The target is the oxygen regulatory protein NreC from Actinomycetes, in a sequence that may cover only one of its domains. The site is a largely helical surface that mixes hydrophobic and charged side chains, and the binder is a 112-residue nanobody. All structures and binding outcomes here are computed, and none has been measured.

Target sequence: MATNDAVFSPRLAGFVLDAFSGSIDVASIDEDLDRLSQREREVMKLIARGYSYKEVAKELFISIKTVETHVSSVLRKLQLSNRYQLTKWATDRKLV

Starting nanobody: EVQLVESGGGLVQAGGSLRLSCVASGIFTLSYLMAWYRQPPGNERDWVATIFNDGTKYADSVKGRFTVSRDNAKNTLYLQMNSLEPEDTATYYCWDRLFDIWGQGTLVTVSS

Folding the sequences together gives this model.
Amino acid sequence: MATNDAVFSPRLAGFVLDAFSGSIDVASIDEDLDRLSQREREVMKLIARGYSYKEVAKELFISIKTVETHVSSVLRKLQLSNRYQLTKWATDRKLV
Amino acid sequence: EVQLVESGGGLVQAGGSLRLSCVASGIFTLSYLMAWYRQPPGNERDWVATIFNDGTKYADSVKGRFTVSRDNAKNTLYLQMNSLEPEDTATYYCWDRLFDIWGQGTLVTVSS
Repeated sequence: MATNDAVFSPRLAGFVLDAFSGSIDVASIDEDLDRLSQREREVMKLIARGYSYKEVAKELFISIKTVETHVSSVLRKLQLSNRYQLTKWATDRKLV
Repeated sequence: EVQLVESGGGLVQAGGSLRLSCVASGIFTLSYLMAWYRQPPGNERDWVATIFNDGTKYADSVKGRFTVSRDNAKNTLYLQMNSLEPEDTATYYCWDRLFDIWGQGTLVTVSS
């Protein structure tokens, strides 16, 4: 049963827990997303949906170099090695 | 800055229908995981419905009466509310999971 200092939000307890397989820790999704800036989340969303760096740059009105910087930062923060791992990470968590 | 804006609320008689809309400001594309919540007067915010890229889920209290959907071409999330009951009176909010952002809410009042 929950401890005295259990962190349980109605937002997380309801639909989110039911939506994921038992292999995904739903609470860890919030921890991972908290490490990412808003801009990093936008870049991650587009990269995970298969946009090229050039397409992301156009979509977000930033340079390709800036996209590369954001992708590198996202990968480092999520402890992932490449964009294909990022796509799987995001898809498994239903973020894309 | 990304902002969500709900609309379509109002006063409706029991048994009636309303469709709520949720749009994002600027060039932001709504995420695939979105939800509707509602806050009845003087009560906590309650989950209503969730839409995923590959499905939907509903609170038992609204199942069969409410339908969440999205129109990607219009970048709009919808909540179709049918067979409204006085207990559905609340401020309705949309929520984007990926960015953890909420709208300001739209008030729905269902009179008997």

Numbering runs sequentially along each chain and follows no antibody scheme. In the starting model, the binder's W47, T50 and W95 gather around target F15, while CDR3 reaches target D30, R41 and K45. Each step makes replacements in the best binder so far, called the parent sequence.

## Step 1: T50W+K57M

With T50W+K57M, predicted binding gets much worse. In the parent's CDR2, T50 rests against target F15 and K57 against target D18. The variant cannot be placed reliably on the target. Tryptophan may crowd F15, and methionine removes a positive charge beside an acid, but the two effects cannot be separated. The parent sequence stays.

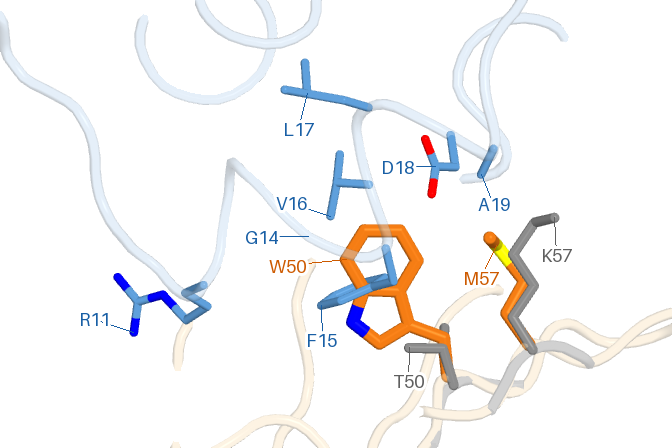
T50W+K57M near target F15 and D18, with the variant laid onto the earlier pose, old side chains in gray, new ones in orange and target residues in blue. Only one of the repeated predictions is pictured each time, with dashes for its possible hydrogen bonds; the text counts only contacts that most of the models share.

## Step 2: A35I+F99E

A35I+F99E yields a far looser binder in the prediction and is dropped. The binder's A35 only grazes target F15, whereas its F99 lies across target Q38, R41 and E42. No dependable binding mode emerges. Glutamate gives up a broad ring and brings negative charge near E42, though the bulkier isoleucine could also be responsible.

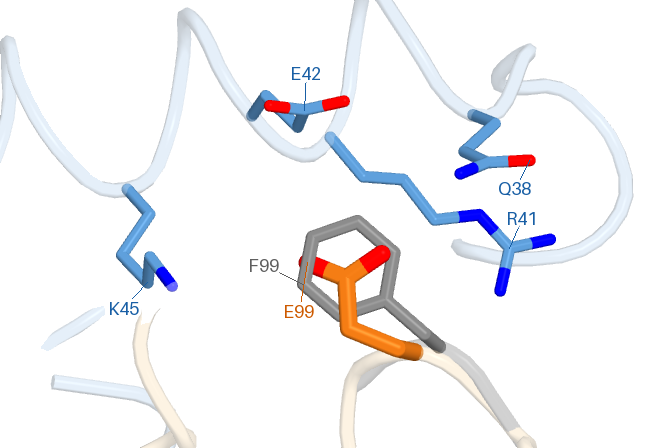
F99E beside target Q38, R41, E42 and K45, with the variant laid onto the earlier pose.

## Step 3: F28N+Y32P

The computed verdict on F28N+Y32P is sharply reduced binding. In CDR1, F28 brushes target K45 and Y32 leans on target R49 and V96. The variant's position is uncertain. It loses two aromatic rings, and proline constrains the backbone and removes an amide hydrogen, any of which might unsettle the loop. Neither replacement is kept.

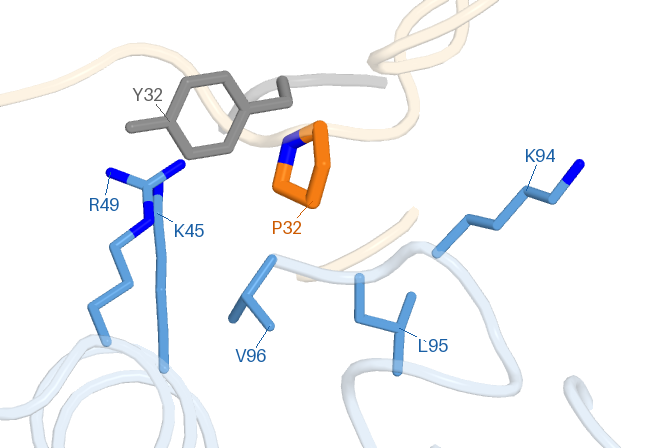
Y32P near target K45, R49, K94 and V96.

## Step 4: L33Q+L98E

The L33Q+L98E variant's affinity is estimated to be far below that of the parent sequence, which stands. The binder's L33 lightly touches target F15, F20 and K94. Its L98 sits against target K45 and L95 and makes a backbone hydrogen bond to R41. The variant has no well-defined placement, perhaps because polar groups are costly to bury where leucines meet nonpolar surface.

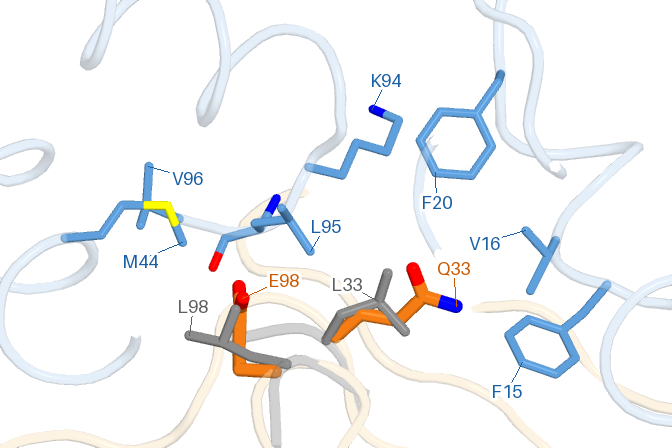
L33Q+L98E near target F15, F20, M44, K94 and L95, with the variant laid onto the earlier pose.

## Step 5: R97F+D100E

When it comes to R97F+D100E, modelled binding gets much worse. The binder's R97 forms a salt bridge with target D30, and its D100 lies at the fringe of target R11 and R41. No new contacts can be trusted. Phenylalanine cannot make that salt bridge, a plausible cause, although the longer acid is not tested separately. The pair is discarded.

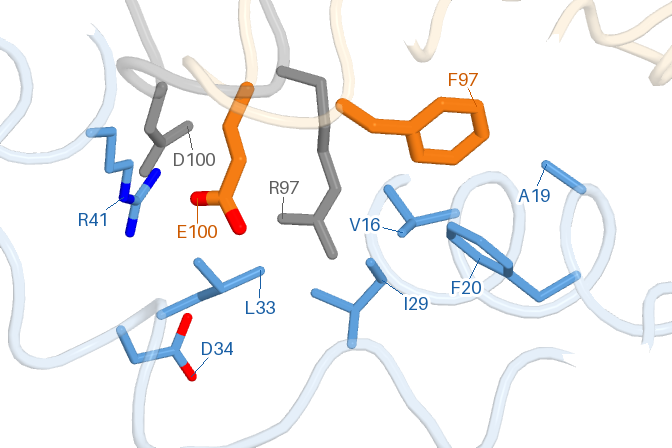
R97F+D100E near target F20, I29, L33, D34 and R41.

## Step 6: D54E+D100Y

Applied to this binder, D54E+D100Y is predicted to loosen binding greatly and is not retained. D54 in CDR2 pairs with target K94, while D100 in CDR3 has only marginal contact with target R11 and R41. The model finds no convincing complex. An extra methylene could misalign the K94 salt bridge, and tyrosine removes a negative charge near two arginines.

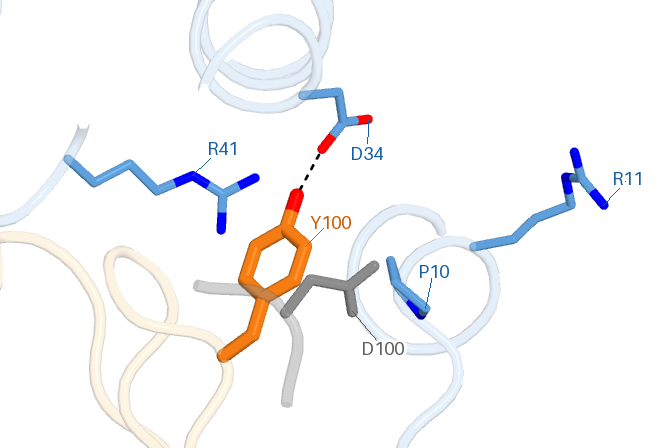
D100Y near target P10, R11, D34 and R41.

## Step 7: F52A+D100E

The predicted verdict on F52A+D100E is reduced binding. The ring of the binder's F52 covers target A19 and K94, surface that alanine would be too small to reach. The variant's placement is unreliable, so it is unclear what E100 does near target R11 and R41. The parent sequence is unchanged.

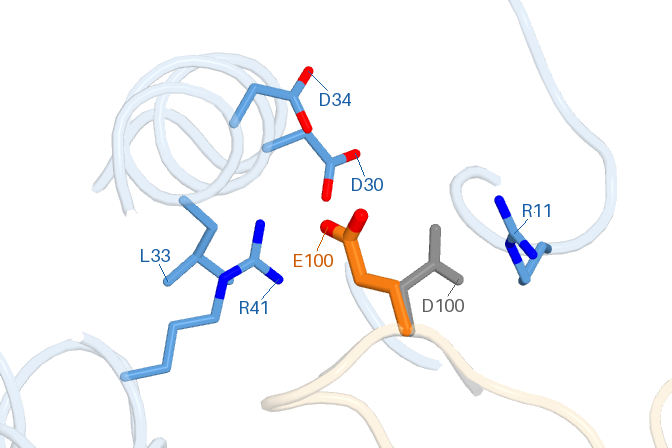
D100E among target R11, D30, L33, D34 and R41, with the variant laid onto the earlier pose.

## Step 8: T50A+F99W

The affinity of T50A+F99W is estimated to be far lower than the parent's. Alanine trims the binder side chain that meets target F15, while tryptophan enlarges the one lying on target Q38, R41 and E42. No credible arrangement results. A gap at one position or crowding at the other could explain this, and both replacements are left behind.

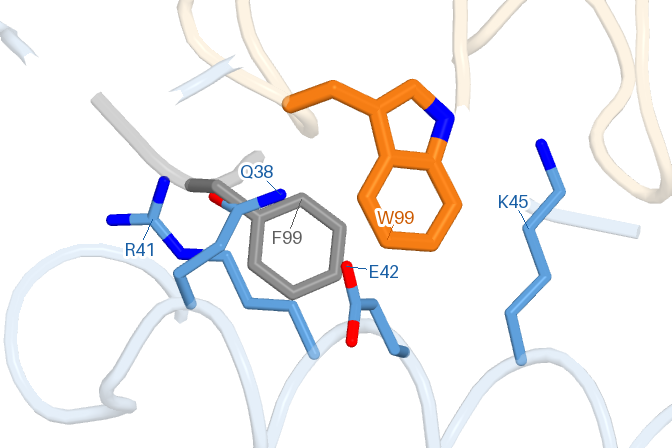
F99W beside target Q38, R41, E42 and K45.

## Step 9: L33F+D100E

With L33F+D100E, predicted binding gets better. Where the binder's L33 only skimmed the surface, F33 presses against target F8, F20 and K94. The binder's E100 forms a salt bridge with target R41 and touches target L33, although it also approaches the like charges of target D30 and D34.

The nanobody shifts, bringing its F28 onto target E42, its Y37 onto L12 and its D46 into a salt bridge with R11. A larger ring and a longer acid plausibly close gaps, but neither can take sole credit. Since D100E also appears in two unsuccessful pairs, it does not guarantee a gain. This variant becomes the parent sequence.

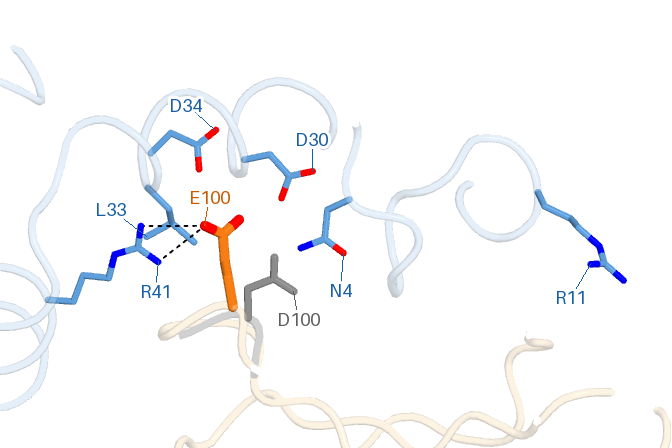
D100E near target R11, D30, L33, D34 and R41.

## Step 10: Y32R

Y32R yields a binder predicted to be tighter, and it is carried forward. The binder's Y32 hydrogen-bonds to target R49 and lies against R49 and V96. R32 instead runs along target K94, and the two make a hydrogen bond between their backbones.

The binder moves again. Its I27 gains target L46 and E59, and its F28 gains L46, while its framework loses the contacts with L12 and the D46 salt bridge to R11. The benefit probably comes from reseating CDR1, since arginine beside lysine offers no charge attraction.

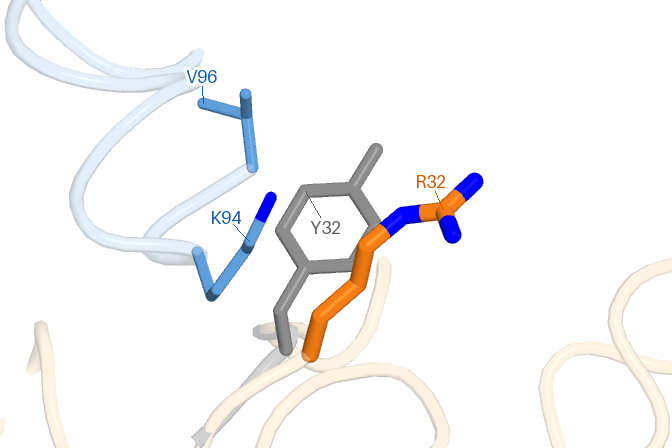
Y32R beside target K94 and V96, with the old binder laid onto the new pose.

## Step 11: R32E+F99Y

The computed verdict on R32E+F99Y is greatly reduced binding, so the parent sequence stays. The binder's R32 adjoins target K94, and its F99 now contacts target R41, E42 and K45, with a backbone hydrogen bond to Q38. The variant finds no settled position. Glutamate might seem a natural partner for K94, but any such attraction fails to carry this pair. The charge reversal, the added hydroxyl or both may be at fault.

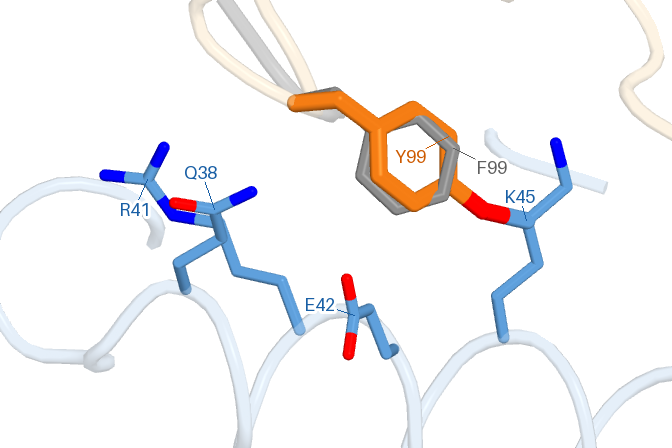
F99Y beside target Q38, R41, E42 and K45.

## Step 12: F28W+L30I

The F28W+L30I variant's affinity is estimated to be higher than the parent's. The binder's W28 meets the same target residues as F28, namely E42, L46 and L60, and its larger ring may cover them more fully. The binder's I30 stays peripheral, brushing target V96 as well as K45. Elsewhere, framework E44 gains target V7, and L98 in CDR3 loses target M44. This step alone does not apportion the gain, and both replacements enter the parent sequence.

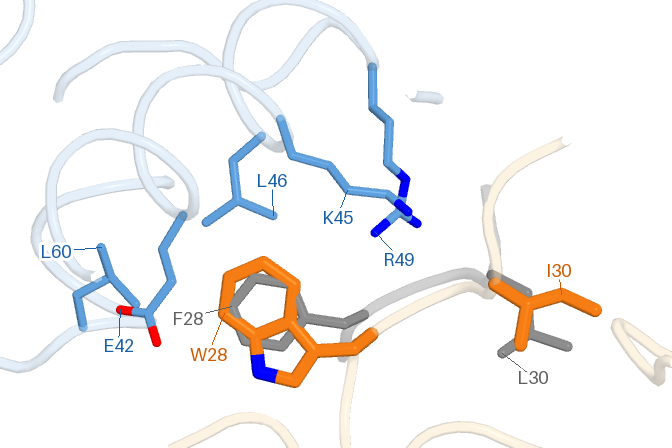
F28W+L30I near target E42, K45, L46, R49 and L60.

## Step 13: I27V+G55R

When it comes to I27V+G55R, modelled binding gets far worse. The binder's I27 nestles against target L46 and E59 and makes a backbone hydrogen bond to R49, while its G55 has no consistent partner. The variant cannot be positioned with confidence. Valine shortens a contacting side chain, and replacing glycine may strain the CDR2 loop. Neither is kept.

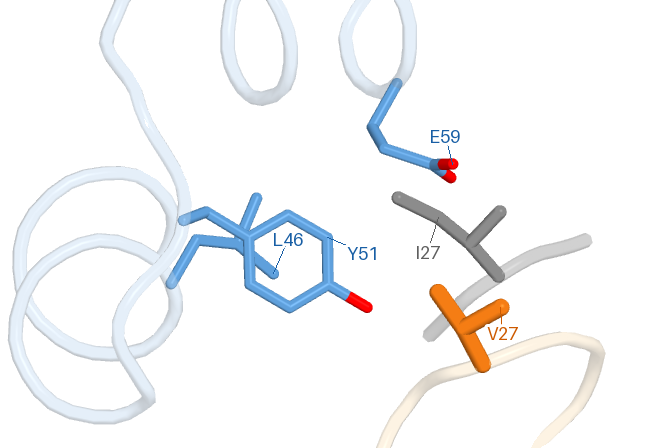
I27V near target L46, Y51 and E59.

## Step 14: F52L+G55R

F52L+G55R is predicted to yield a much looser binder and is set aside. The binder's F52 rests on target K94, whereas G55 again has no regular contact. No reliable complex forms in the model. Leucine lacks a flat face for the lysine chain to lie on, but G55R is shared with the previous step and could account for both losses.

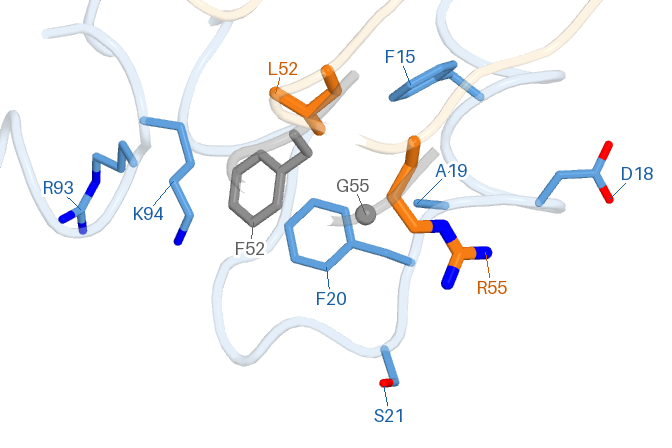
F52L+G55R near target F15, D18, A19, R93 and K94.

## Step 15: W28F+G55R

The predicted verdict on W28F+G55R is severely reduced binding. The binder gives up the larger ring against target E42, L46 and L60, and its placement becomes uncertain. Because an earlier parent sequence accommodates F28, suspicion falls on G55R, although contacts do not explain why that position would matter. The parent sequence stands.

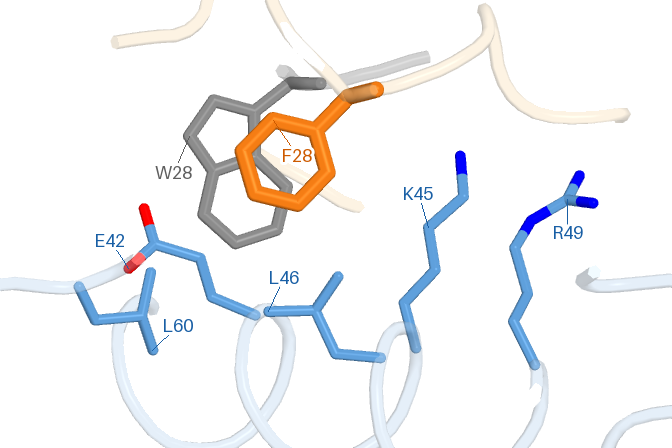
W28F near target E42, K45, L46, R49 and L60.

## Step 16: F33Q

The F33Q variant's affinity is estimated to be far lower than the parent's. The binder's F33 by now lies against target L17 and K94 and shares a backbone hydrogen bond with K94. Q33 instead hydrogen-bonds to the backbone of target R93 and K94.

The binder's T29 gains hydrogen bonds to target K45 and R49, and its R32 gains one to the V96 backbone. However, its I27 loses L46 and the bond to R49, and its S31 loses L95. The new polar contacts apparently cannot make up for the lost nonpolar packing, and F33 is retained.

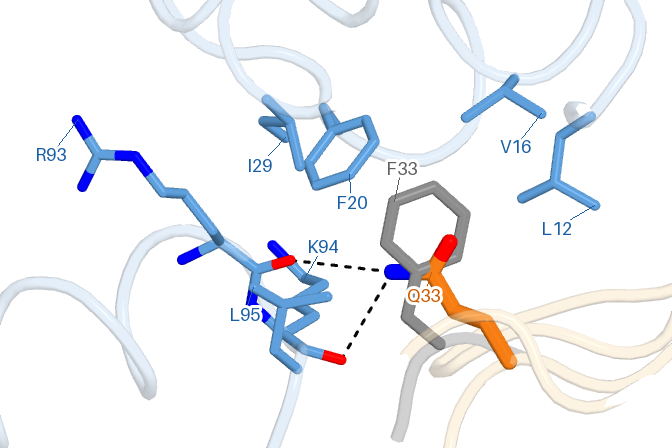
F33Q near target V16, F20, R93, K94 and L95.

## Step 17: W28F

With W28F alone, predicted binding gets worse. The binder's F28 still meets target E42, L46 and L60, but the nanobody shifts. Its V2 picks up target E42 and its T50 picks up F15, while I27 loses its bond to target R49, F33 loses L17 and E44 loses V7.

Since I30 remains, this isolates a benefit of tryptophan, which may hold the surrounding interface in register. The loss is smaller than in step 15, further implicating G55R there. W28 stays.

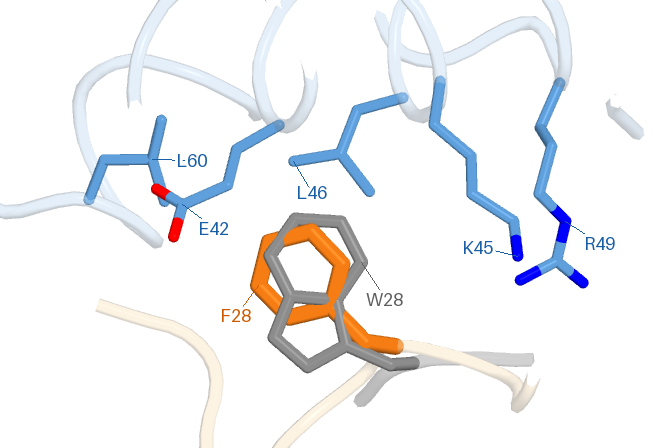
W28F beside target E42, K45, L46, R49 and L60.

## Step 18: W28F+F33L

W28F+F33L yields a far looser binder in the prediction and is not adopted. The binder's F28 keeps target L46 but trades E42 and L60 for Y51 and E59. Its L33 meets target F15, giving up L17 and K94.

In the shifted complex, the binder's R32 gains target V96 and F99 gains Q38, but E100 approaches the like charge of target D30. Binder I27 also loses L46 and R49, and S31 loses L95. The drop exceeds that for W28F alone, suggesting that position 33 needs more than a hydrophobic side chain and benefits from the ring.

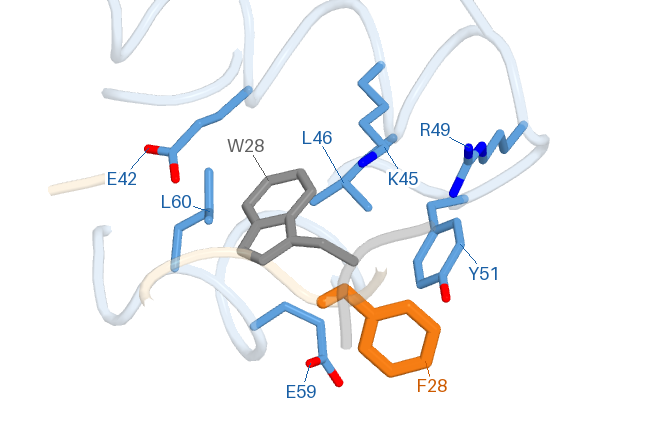
W28F among target E42, L46, Y51, E59 and L60.

## What the target favors

The best design comes from step 12 and carries F28W+L30I+Y32R+L33F+D100E. It is predicted to bind far better than the starting nanobody, with a confidently modelled interface.

Final nanobody: EVQLVESGGGLVQAGGSLRLSCVASGIWTISRFMAWYRQPPGNERDWVATIFNDGTKYADSVKGRFTVSRDNAKNTLYLQMNSLEPEDTATYYCWDRLFEIWGQGTLVTVSS

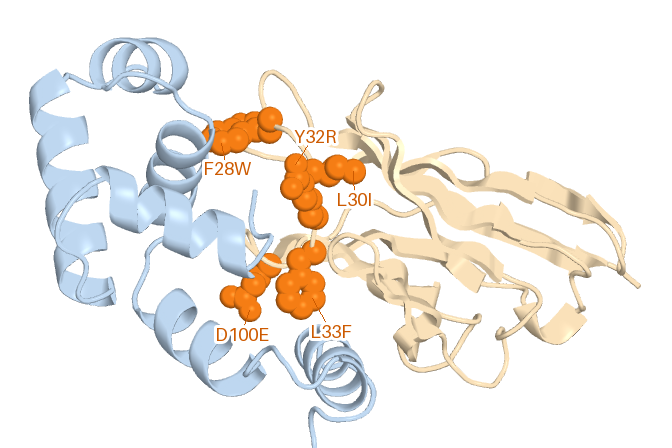
The whole final complex, with the target in pale blue, the binder in pale orange and side chains that differ from the start as orange spheres.

The predictions favor a CDR1 anchored by two aromatic side chains: tryptophan at binder position 28 against target E42, L46 and L60, and phenylalanine at 33 against target L17 and K94. They also favor arginine over tyrosine at 32, whose backbone bonds to target K94 and V96. These three preferences have the support of single replacements. The binder's I27 and T29 add backbone hydrogen bonds to target R49 and K45, while the contribution of I30 is unresolved.

In CDR3, the favored design keeps hydrophobic L98 and F99 along target R41 and K45. They are flanked by a positive R97, paired with target D30, and a negative E100, paired with target R11 and R41, although each also sits near a like charge. In CDR2, F52 rests on target K94, and T50 and K57 meet L17. Evidence for these positions comes only from paired replacements and is less secure.

The predictions argue against a smaller ring at binder position 28, against glutamine or leucine at 33 and, less directly, against arginine in place of G55. Extra hydrogen bonds appear to be a poor exchange for well-fitted nonpolar contact on this surface.